# Designing a minibinder for a helical surface of mixed chemistry

A patch of leucines and aromatic rings invites a hydrophobic partner, but when arginines, lysines and acids surround it, the binder must also give those charges suitable neighbours. That is the problem posed by this site on a carboxymuconolactone decarboxylase family protein from Bacillaceae. All structures and effects on binding described here come from a prediction model, not from laboratory tests.

The target sequence: MSTYQEVRRNLGEALKKAPKPFRKYRNFADEVWTGGSLDPKTKEIIAVAVTHVTKCSYCVDYHTKKAKEAGASVEELVEAAVLSASIQANPLLDDEENSRVFSSKSAGEFFTYPITEDCFHLDRKTKILIGLSISYALNNRYSISLFREQAVIQSINEEEIKETSSIASALLAGAAIRHIDEVLLAYGE

The starting 93-residue minibinder: MKELKKILEKGKGKSKKEQAKALREMLKYANENEVDLEDQAKVIKDFIKDNQGVDYDVEDVLLFLDLYMMNLIGQDDFVDFVVNGKYPEEYLQ

The predicted pose of the binder on its target:
């Protein structure tokens, strides 16, 4: 059985039919992963966390392997995934009204994870960068503003902040592009 | 195709780092100028032969170029193949 060969064939046909959109994405994605000021380990840890928003199984596998190659421990990657889950599961981060319920009176109702503190395996800077990237991936303006404020407190520079948005964008787009083979299958050619 | 060869000439017979730099530049140019993938594969095949002495079939080079183009592997993975002969194991089984 050749699942990768079948996917490759279908995506290859899509590439032949509409190469220009693919080339625009490839240039963007190349800059995200090969450029910028964030080191490769940090980028890939953030990527693993964001793949738990996109829920693209291929992307989880790929970026976990890249993170391992860059020196990330499994403990760091599991913590990144749990942090991603906590941000998705916490409606107190969804809008300004929920921030009022962010008080200790709402403790225990929602899954939460320490974001602004050092933790078991991930440091505060990395958790804030993950939080930014997750917030961009969720398109949540309020949580973006919260994590951007924390980034300023931690002296995270503007270039690093911009990289978190680009990582989120590359992964959202990449996960969507992976379904183009299904377009060709449905079209019937 | 003349332009792709001109760019890659910067890395011909040079260090692995310079080979990678030339290849990344060529890929950016080819993508920006919508250069045919088969033409890219032919030029990259010759580049590999010149630097590694390995004469891959154009179809093998094109396979990995397609995987890279479709975002199934990253640019670093493709560069590793061209410069160091490292295959992604999943696609060789």
């Amino acid at each position: 059985m050749s699942t990768y060969q079948e996917v490759r064939r279908n995506l290859g046909e899509a590439l032949k039919k509409a190469p220009k959109p693919f080339r625009k994405y490839r240039n963007f994605a190349d800059e995200v992963w090969t450029g910028g000021s964030l080191d490769p380990k940090t980028k890939e840890i953030i990527a693993v966390a964001v793949t738990h928003v996109t829920k693209c199984s291929y992307c989880v596998d790929y970026h976990t392997k890249k993170a391992k190659e860059a020196g990330a421990s499994v403990e760091e990657l599991v913590e990144a995934a749990v942090l991603s889950a906590s941000i998705q599961a916490n409606p107190l981060l969804d809008d300004e009204e929920n921030s009022r319920v962010f008080s200790s009176k709402s403790a225990g109702e929602f899954f939460t994870y320490p974001i602004t503190e050092d933790c078991f395996h991930l440091d505060r800077k990395t958790k804030i960068l993950i939080g930014l990237s997750i917030s961009y991936a969720l398109n949540n303006r309020y949580s973006i503003s919260l994590f951007r404020e924390q980034a300023v407190i931690q002296s995270i520079n503007e270039e690093e902040i911009k990289e978190t948005s680009s990582i989120a964008s590359a992964l959202l787009a990449g996960a969507a592009i992976r379904h183009i083979d299904e377009v060709l299958l449905a079209y019937g050619e | 195709m003349k332009e792709l060869k001109k760019i890659l000439e910067k890395g011909k017979g040079k260090s692995k780092k310079e080979q990678a730099k030339a290849l990344r530049e060529m890929l950016k140019y080819a993508n920006e100028n919508e250069v045919d993938l088969e033409d890219q594969a032919k030029v990259i095949k010759d580049f590999i032969k010149d630097n590694q002495g390995v004469d891959y079939d154009v179809e093998d080079v094109l396979l990995f170029l397609d995987l890279y183009m479709m975002n199934l592997i990253g640019q670093d993975d493709f560069v590793d193949f061209v410069v160091n002969g490292k295959y992604p194991e999943e696609y060789l089984q």

The binder meets the target's helices mainly with its fourth helix, the following loop and a stretch around its second and third helices. Each variant is made from, and compared with, the best design so far, called the parent. All edits are to the binder.

## Helix 4 and its partners

With M70V, predicted affinity rises sharply. Met70, in helix 4, rests against the target's Arg8 and Leu11, whereas valine nestles among Leu11, Leu15 and Phe22. A compact, branched side chain probably suits this hydrophobic patch better than a long, flexible one. Although the binder's Tyr91 loses a hydrogen bond to the target's Tyr58, this variant becomes the parent.

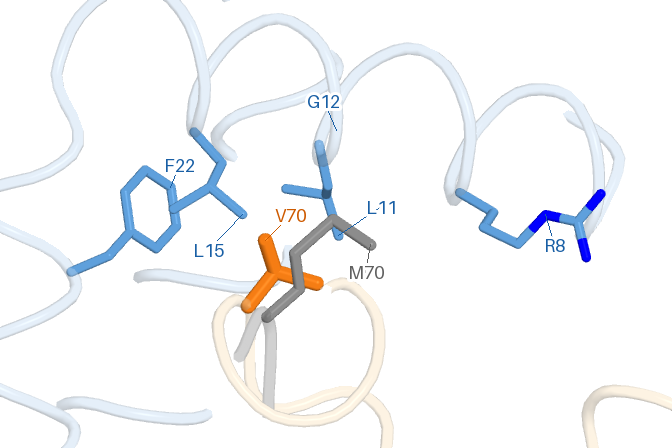
M70V near Arg8, Leu11, Leu15 and Phe22, with the old side chain gray, the new one orange and target residues blue. In every panel, a dashed line is a polar contact in that particular model; the text counts only contacts that most of the models share.

D66Y+E89A scores far below the new parent. Asp66, also in helix 4, touches the target's Leu15, and tyrosine extends that contact to Gly12, while the binder's Leu72 loses touch with the target's Arg8. Loop position 89 has no lasting target contact either way. The ring may be too bulky, but this pair cannot separate the two edits.

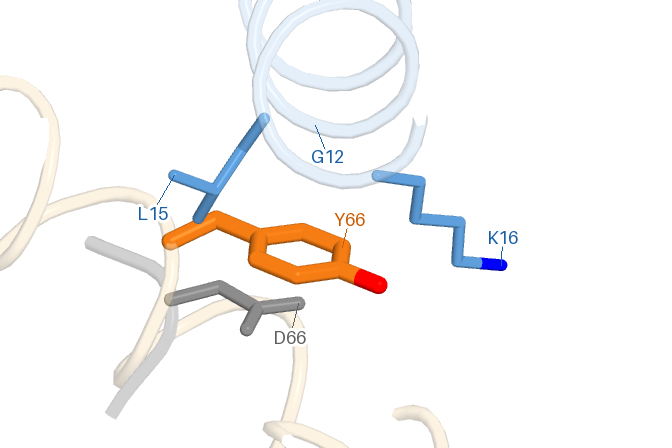
D66Y beside the target's Gly12, Leu15 and Lys16.

For N31Q+V70N, predicted affinity falls steeply. In the parent, Asn31 of helix 2 hydrogen-bonds to the target's Asn27 and the backbone of Arg23, and Val70 fills the hydrophobic patch. The model cannot place this variant reliably, so its contacts are unknown. A polar amide among leucines is a plausible liability, though lengthening residue 31 could matter too.

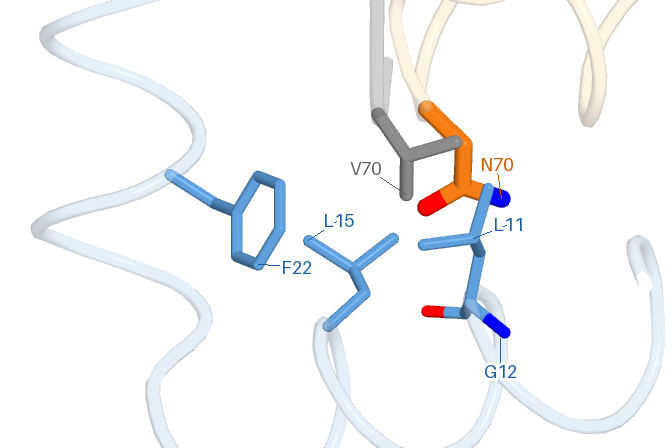
V70N with the target's Leu11, Leu15 and Phe22.

## Helix 2 and the central contacts

N31T scores below the parent. Threonine still touches the target's Arg23 but makes neither of asparagine's hydrogen bonds and no longer reaches Asn27. Its shorter, branched side chain seems a poor substitute for the shape and polarity of the amide.

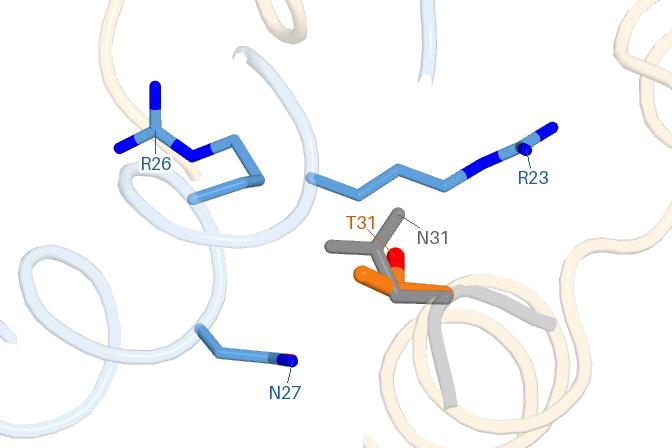
N31T near the target's Arg23, Arg26 and Asn27.

N71S+L72K, in the loop after helix 4, brings a large fall in predicted affinity. Serine retains Asn71's hydrogen bonds to the target's Tyr25 and Arg26, and adds a backbone bond to Arg178. Lysine abandons Leu72's packing against the target's Tyr4, Arg8, Leu11 and Tyr58, instead bonding to the Arg178 backbone and forming a salt bridge with Asp181. The new polar links apparently cannot repay the lost packing, although neither edit is isolated here.

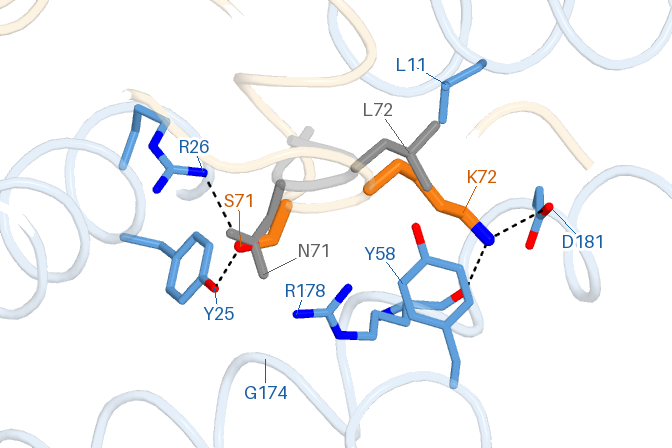
N71S+L72K among the target's Leu11, Tyr25, Arg26, Tyr58, Arg178 and Asp181.

Predicted affinity falls with A30D+L67H. The binder's Ala30, in helix 2, only grazes the target's Arg23, while aspartate forms a salt bridge with it. In helix 4, histidine lies against the target's Arg8 just as Leu67 does. The contacts do not explain the loss, but they show that an added salt bridge is no guarantee of improvement.

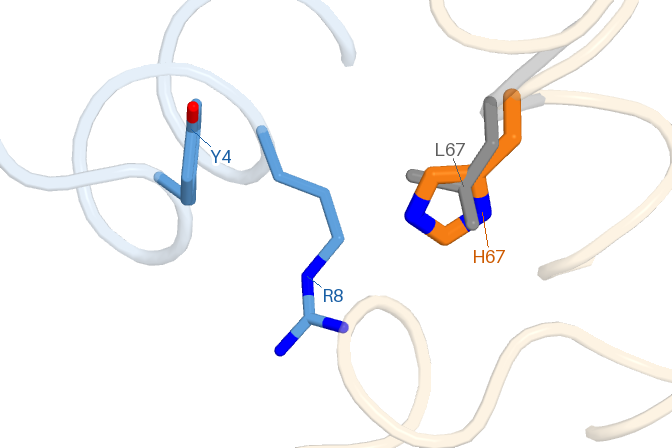
L67H next to the target's Tyr4 and Arg8.

## The tail and helix 5

E90F leaves predicted affinity essentially unchanged. Glu90, in the binder's tail, hardly reaches the target's Tyr4, whereas phenylalanine lies against Tyr58, Asp61, Tyr62 and Lys65. Perhaps the cost of holding a flexible tail in place offsets this extra contact. The parent remains the M70V design.

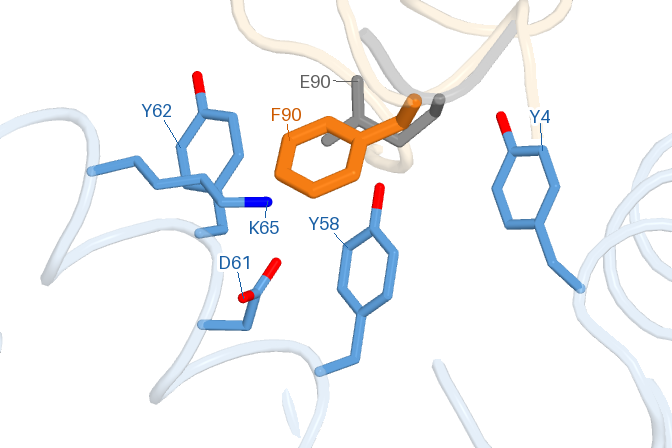
E90F with the target's Tyr4, Tyr58, Asp61, Tyr62 and Lys65.

Q75P scores level with the parent and is not kept. Gln75, at the start of helix 5, hydrogen-bonds to the target's Asp30. Proline cannot donate that bond, but it stays against Asp30 and also touches Trp33. Proline is often comfortable in the first turn of a helix, and the hydrogen bond appears replaceable.

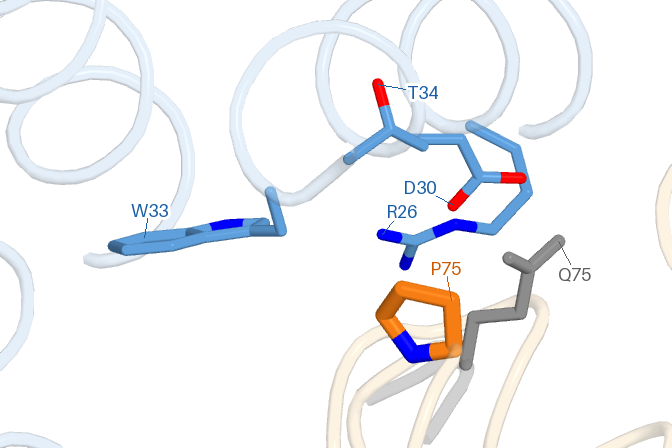
Q75P beside the target's Asp30, Trp33 and Thr34.

## Around the target's Arg8 and Leu15

D66Y on its own scores below the parent, though by less than it did with E89A. Where aspartate touches the target's Leu15, tyrosine spreads across Leu11, Gly12 and Leu15. New polar contacts appear elsewhere, but the binder's Leu67 and Leu72 both lose the target's Arg8. The ring may wedge against the target helix and disturb its neighbours' fit.

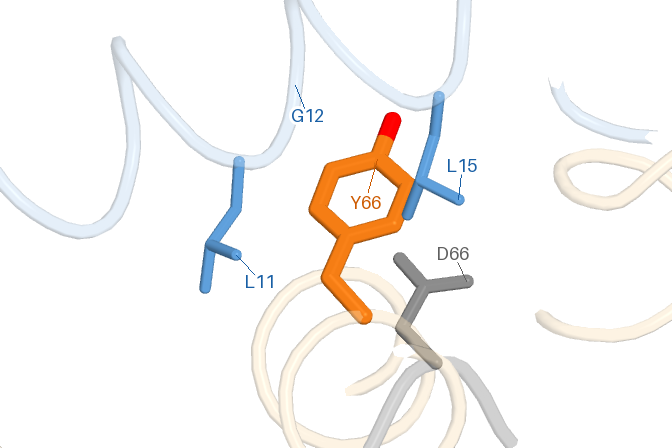
D66Y against the target's Leu11, Gly12 and Leu15.

V70K+Q75R sends predicted affinity far down. Lysine gives up valine's contacts with the target's Leu15 and Phe22, and although it bonds to the Arg8 backbone, it brings a positive charge close to that arginine. Arginine at 75 bonds to the backbone of the target's Asp30 and to Thr34, and forms a salt bridge with Glu31. Lost packing and charge repulsion make Lys70 the likelier cause, though the pair cannot prove it.

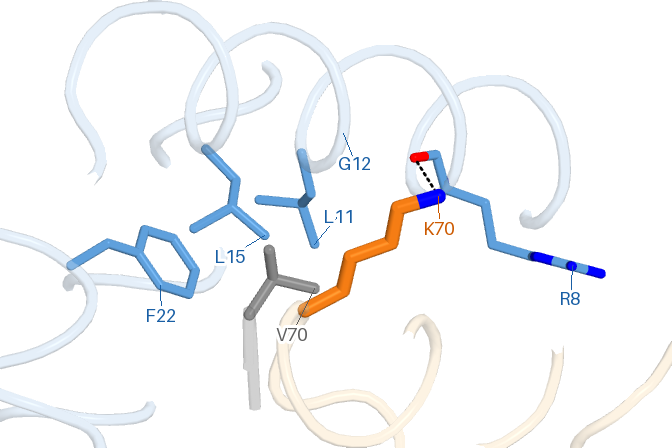
V70K among the target's Arg8, Leu11, Leu15 and Phe22.

L37V scores below the parent. Leu37, in helix 3, reaches the target's Leu15, but valine is a carbon shorter and makes no persistent contact. Being hydrophobic seems insufficient here without the length to cross the gap.

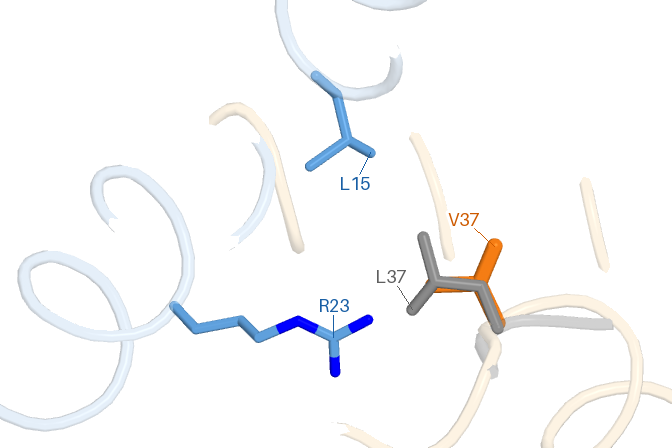
L37V near the target's Leu15 and Arg23.

## The polar rim

Predicted affinity holds steady with E34I. Glu34, in the loop between helices 2 and 3, forms a salt bridge with the target's Lys20 and touches Arg23. Isoleucine rests against both, presumably along their hydrocarbon stems. Contacts shift elsewhere, with the binder's Leu37 and Met69 losing the target's Leu15, and its Ala30 gaining a backbone bond to Arg23. The salt bridge looks dispensable, but the edit earns no place in the parent.

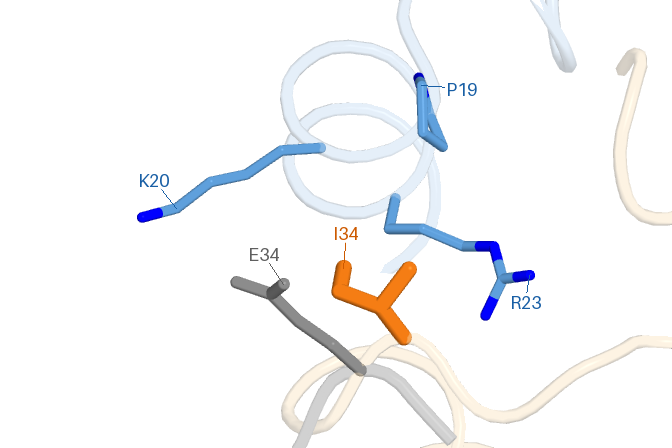
E34I with the target's Pro19, Lys20 and Arg23.

With Q75H, predicted affinity falls. Histidine touches the target's Asp30 and Thr34 but lacks glutamine's hydrogen bond to Asp30. Proline loses the same bond without penalty, so that cannot be the whole reason. Histidine may simply offer less in exchange, since it does not make proline's contact with Trp33.

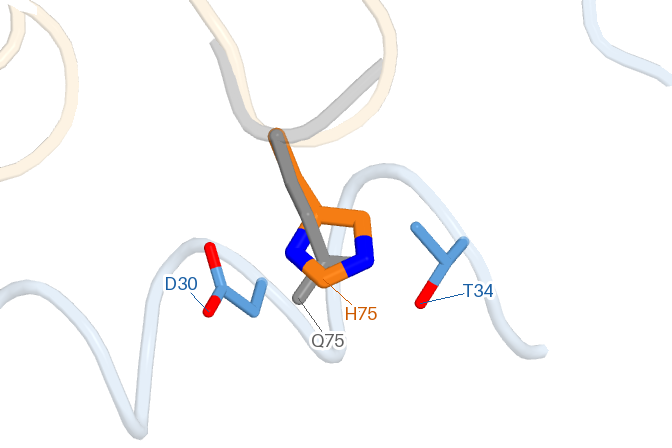
Q75H next to the target's Asp30 and Thr34.

## Pocket and rim

L72A scores below the parent. Alanine keeps the backbone hydrogen bond to the target's Tyr58 but loses leucine's packing in the pocket formed by Tyr4, Arg8, Leu11 and Tyr58. The binder's Leu67 also slips away from Arg8. Because the backbone bond survives, the unfilled pocket is the likely cost.

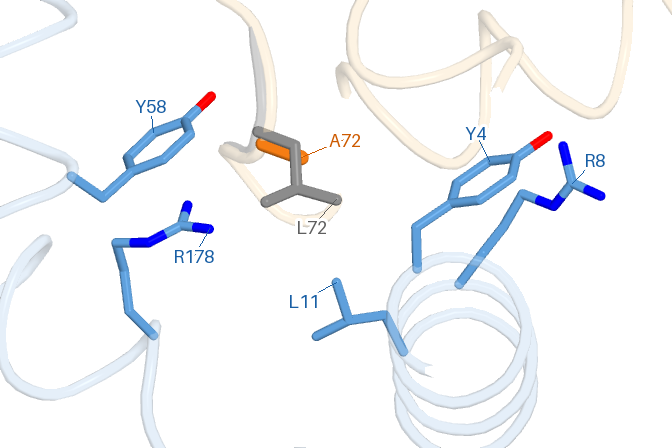
L72A among the target's Tyr4, Arg8, Leu11, Tyr58 and Arg178.

E32G+L72I makes no appreciable difference to predicted affinity, and the parent stands. Position 32, in helix 2, only brushes the target's Asn27 as either residue. Isoleucine preserves leucine's contacts with the target's Tyr4, Arg8 and Leu11, along with the backbone bond to Tyr58, though it no longer packs against that tyrosine. The pocket seems to accept another aliphatic side chain of equal size.

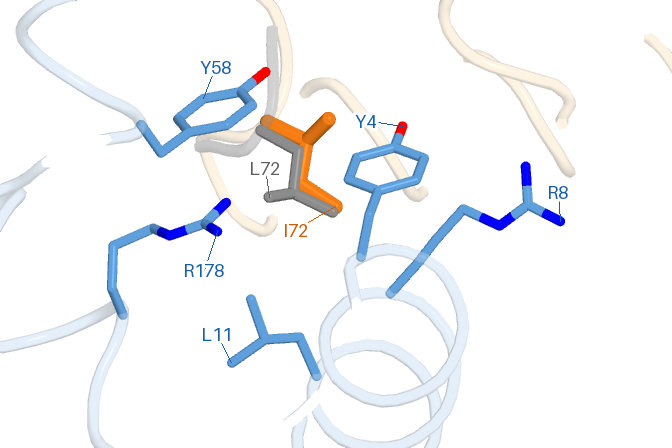
L72I with the target's Tyr4, Arg8, Leu11, Tyr58 and Arg178.

E34D+L37F scores above the parent. Glutamate forms a salt bridge only with the target's Lys20, while the shorter aspartate pairs with both Lys20 and Arg23. Phenylalanine retains leucine's contact with the target's Leu15 and extends to Pro19 and Arg23. Better charge pairing and broader hydrophobic cover could each help, and neither edit can take sole credit. Both join M70V in the new parent.

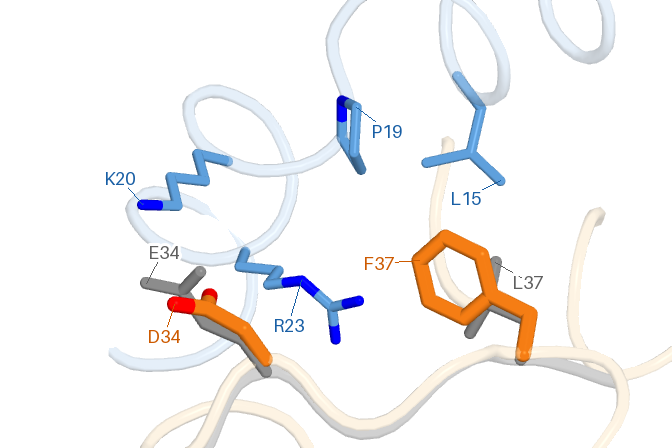
E34D+L37F beside the target's Leu15, Pro19, Lys20 and Arg23.

L72Q drops far below this parent. Glutamine keeps the backbone bond to the target's Tyr58 and adds a hydrogen bond to Arg178, but leucine's packing in the pocket disappears. The binder's Leu63 also loses the target's Arg8. As with lysine, the side chain finds a polar partner and leaves the pocket unfilled, which suggests that nonpolar bulk matters more here.

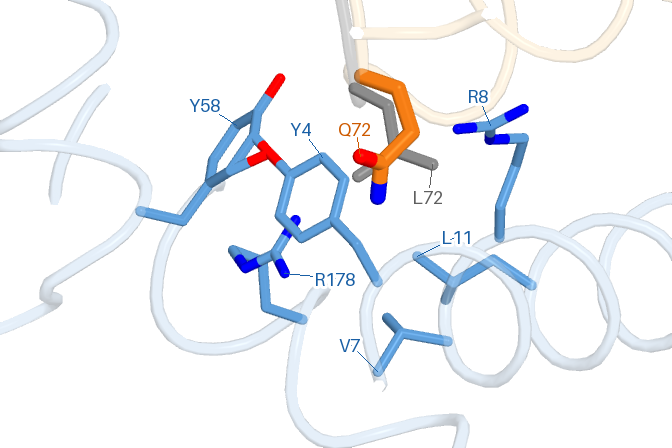
L72Q near the target's Tyr4, Arg8, Leu11, Tyr58 and Arg178.

Predicted affinity falls sharply with N31A. In this parent, Asn31 lies against the target's Arg23, while alanine loses that contact and only skims Asn27. Asparagine's earlier hydrogen bonds are not seen in this parent, so the contacts do not fully explain a loss this large.

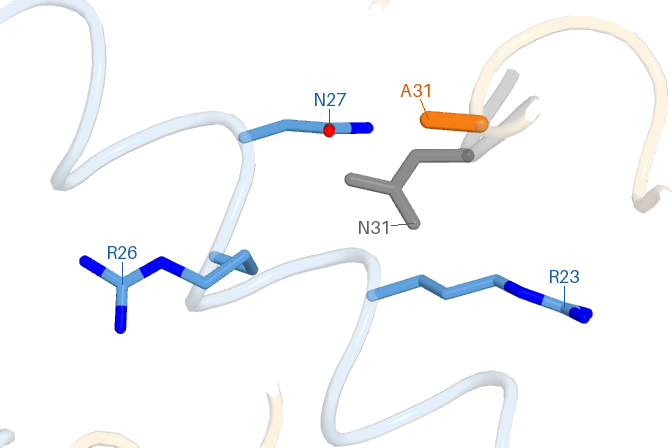
N31A with the target's Arg23, Arg26 and Asn27.

## What the target wants

The best design overall carries E34D+L37F+M70V. It scores far above the starting design, and its interface is predicted with confidence.

Its sequence: MKELKKILEKGKGKSKKEQAKALREMLKYANENDVDFEDQAKVIKDFIKDNQGVDYDVEDVLLFLDLYMVNLIGQDDFVDFVVNGKYPEEYLQ

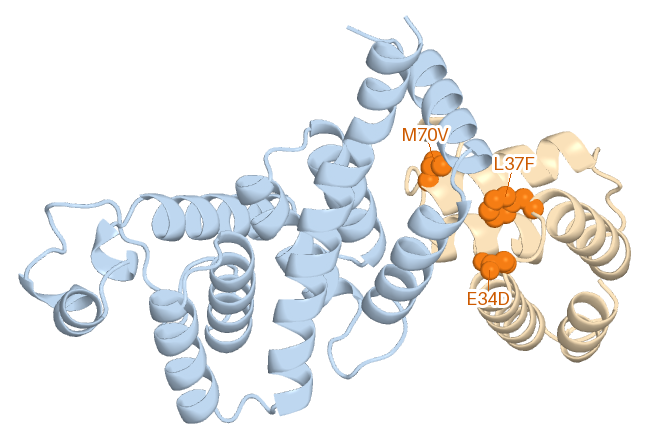
The final complex, with the target pale blue, the binder pale orange and side chains that differ from the start as orange spheres.

The predictions favor hydrophobic side chains of the right size at the centre. Binder position 70 does best with compact valine against the target's Leu11, Leu15 and Phe22. Position 72 suits leucine, or apparently isoleucine, in the pocket by the target's Tyr4, Arg8 and Leu11. Position 37 seems to need enough length to reach the target's Leu15, and phenylalanine there does best, tested together with Asp34 facing the target's Lys20 and Arg23.

At binder position 31, the predictions favor asparagine over every replacement tried. The final design also retains the binder's Tyr68, hydrogen-bonded to the target's Asp30, its Met69 against Leu15, Arg23 and Arg26, and its Asp77, paired with Tyr62 and Lys66, though no edit tests their importance. Position 75 accepts glutamine or proline, and extra bulk at 90 brings no predicted gain.

The model argues against polar or charged side chains at binder positions 70 and 72, shortening 31, 37 or 72, tyrosine at 66 and histidine at 75. Above all, it favors keeping the hydrophobic patches filled, since variants that trade that packing for new hydrogen bonds or salt bridges score far lower.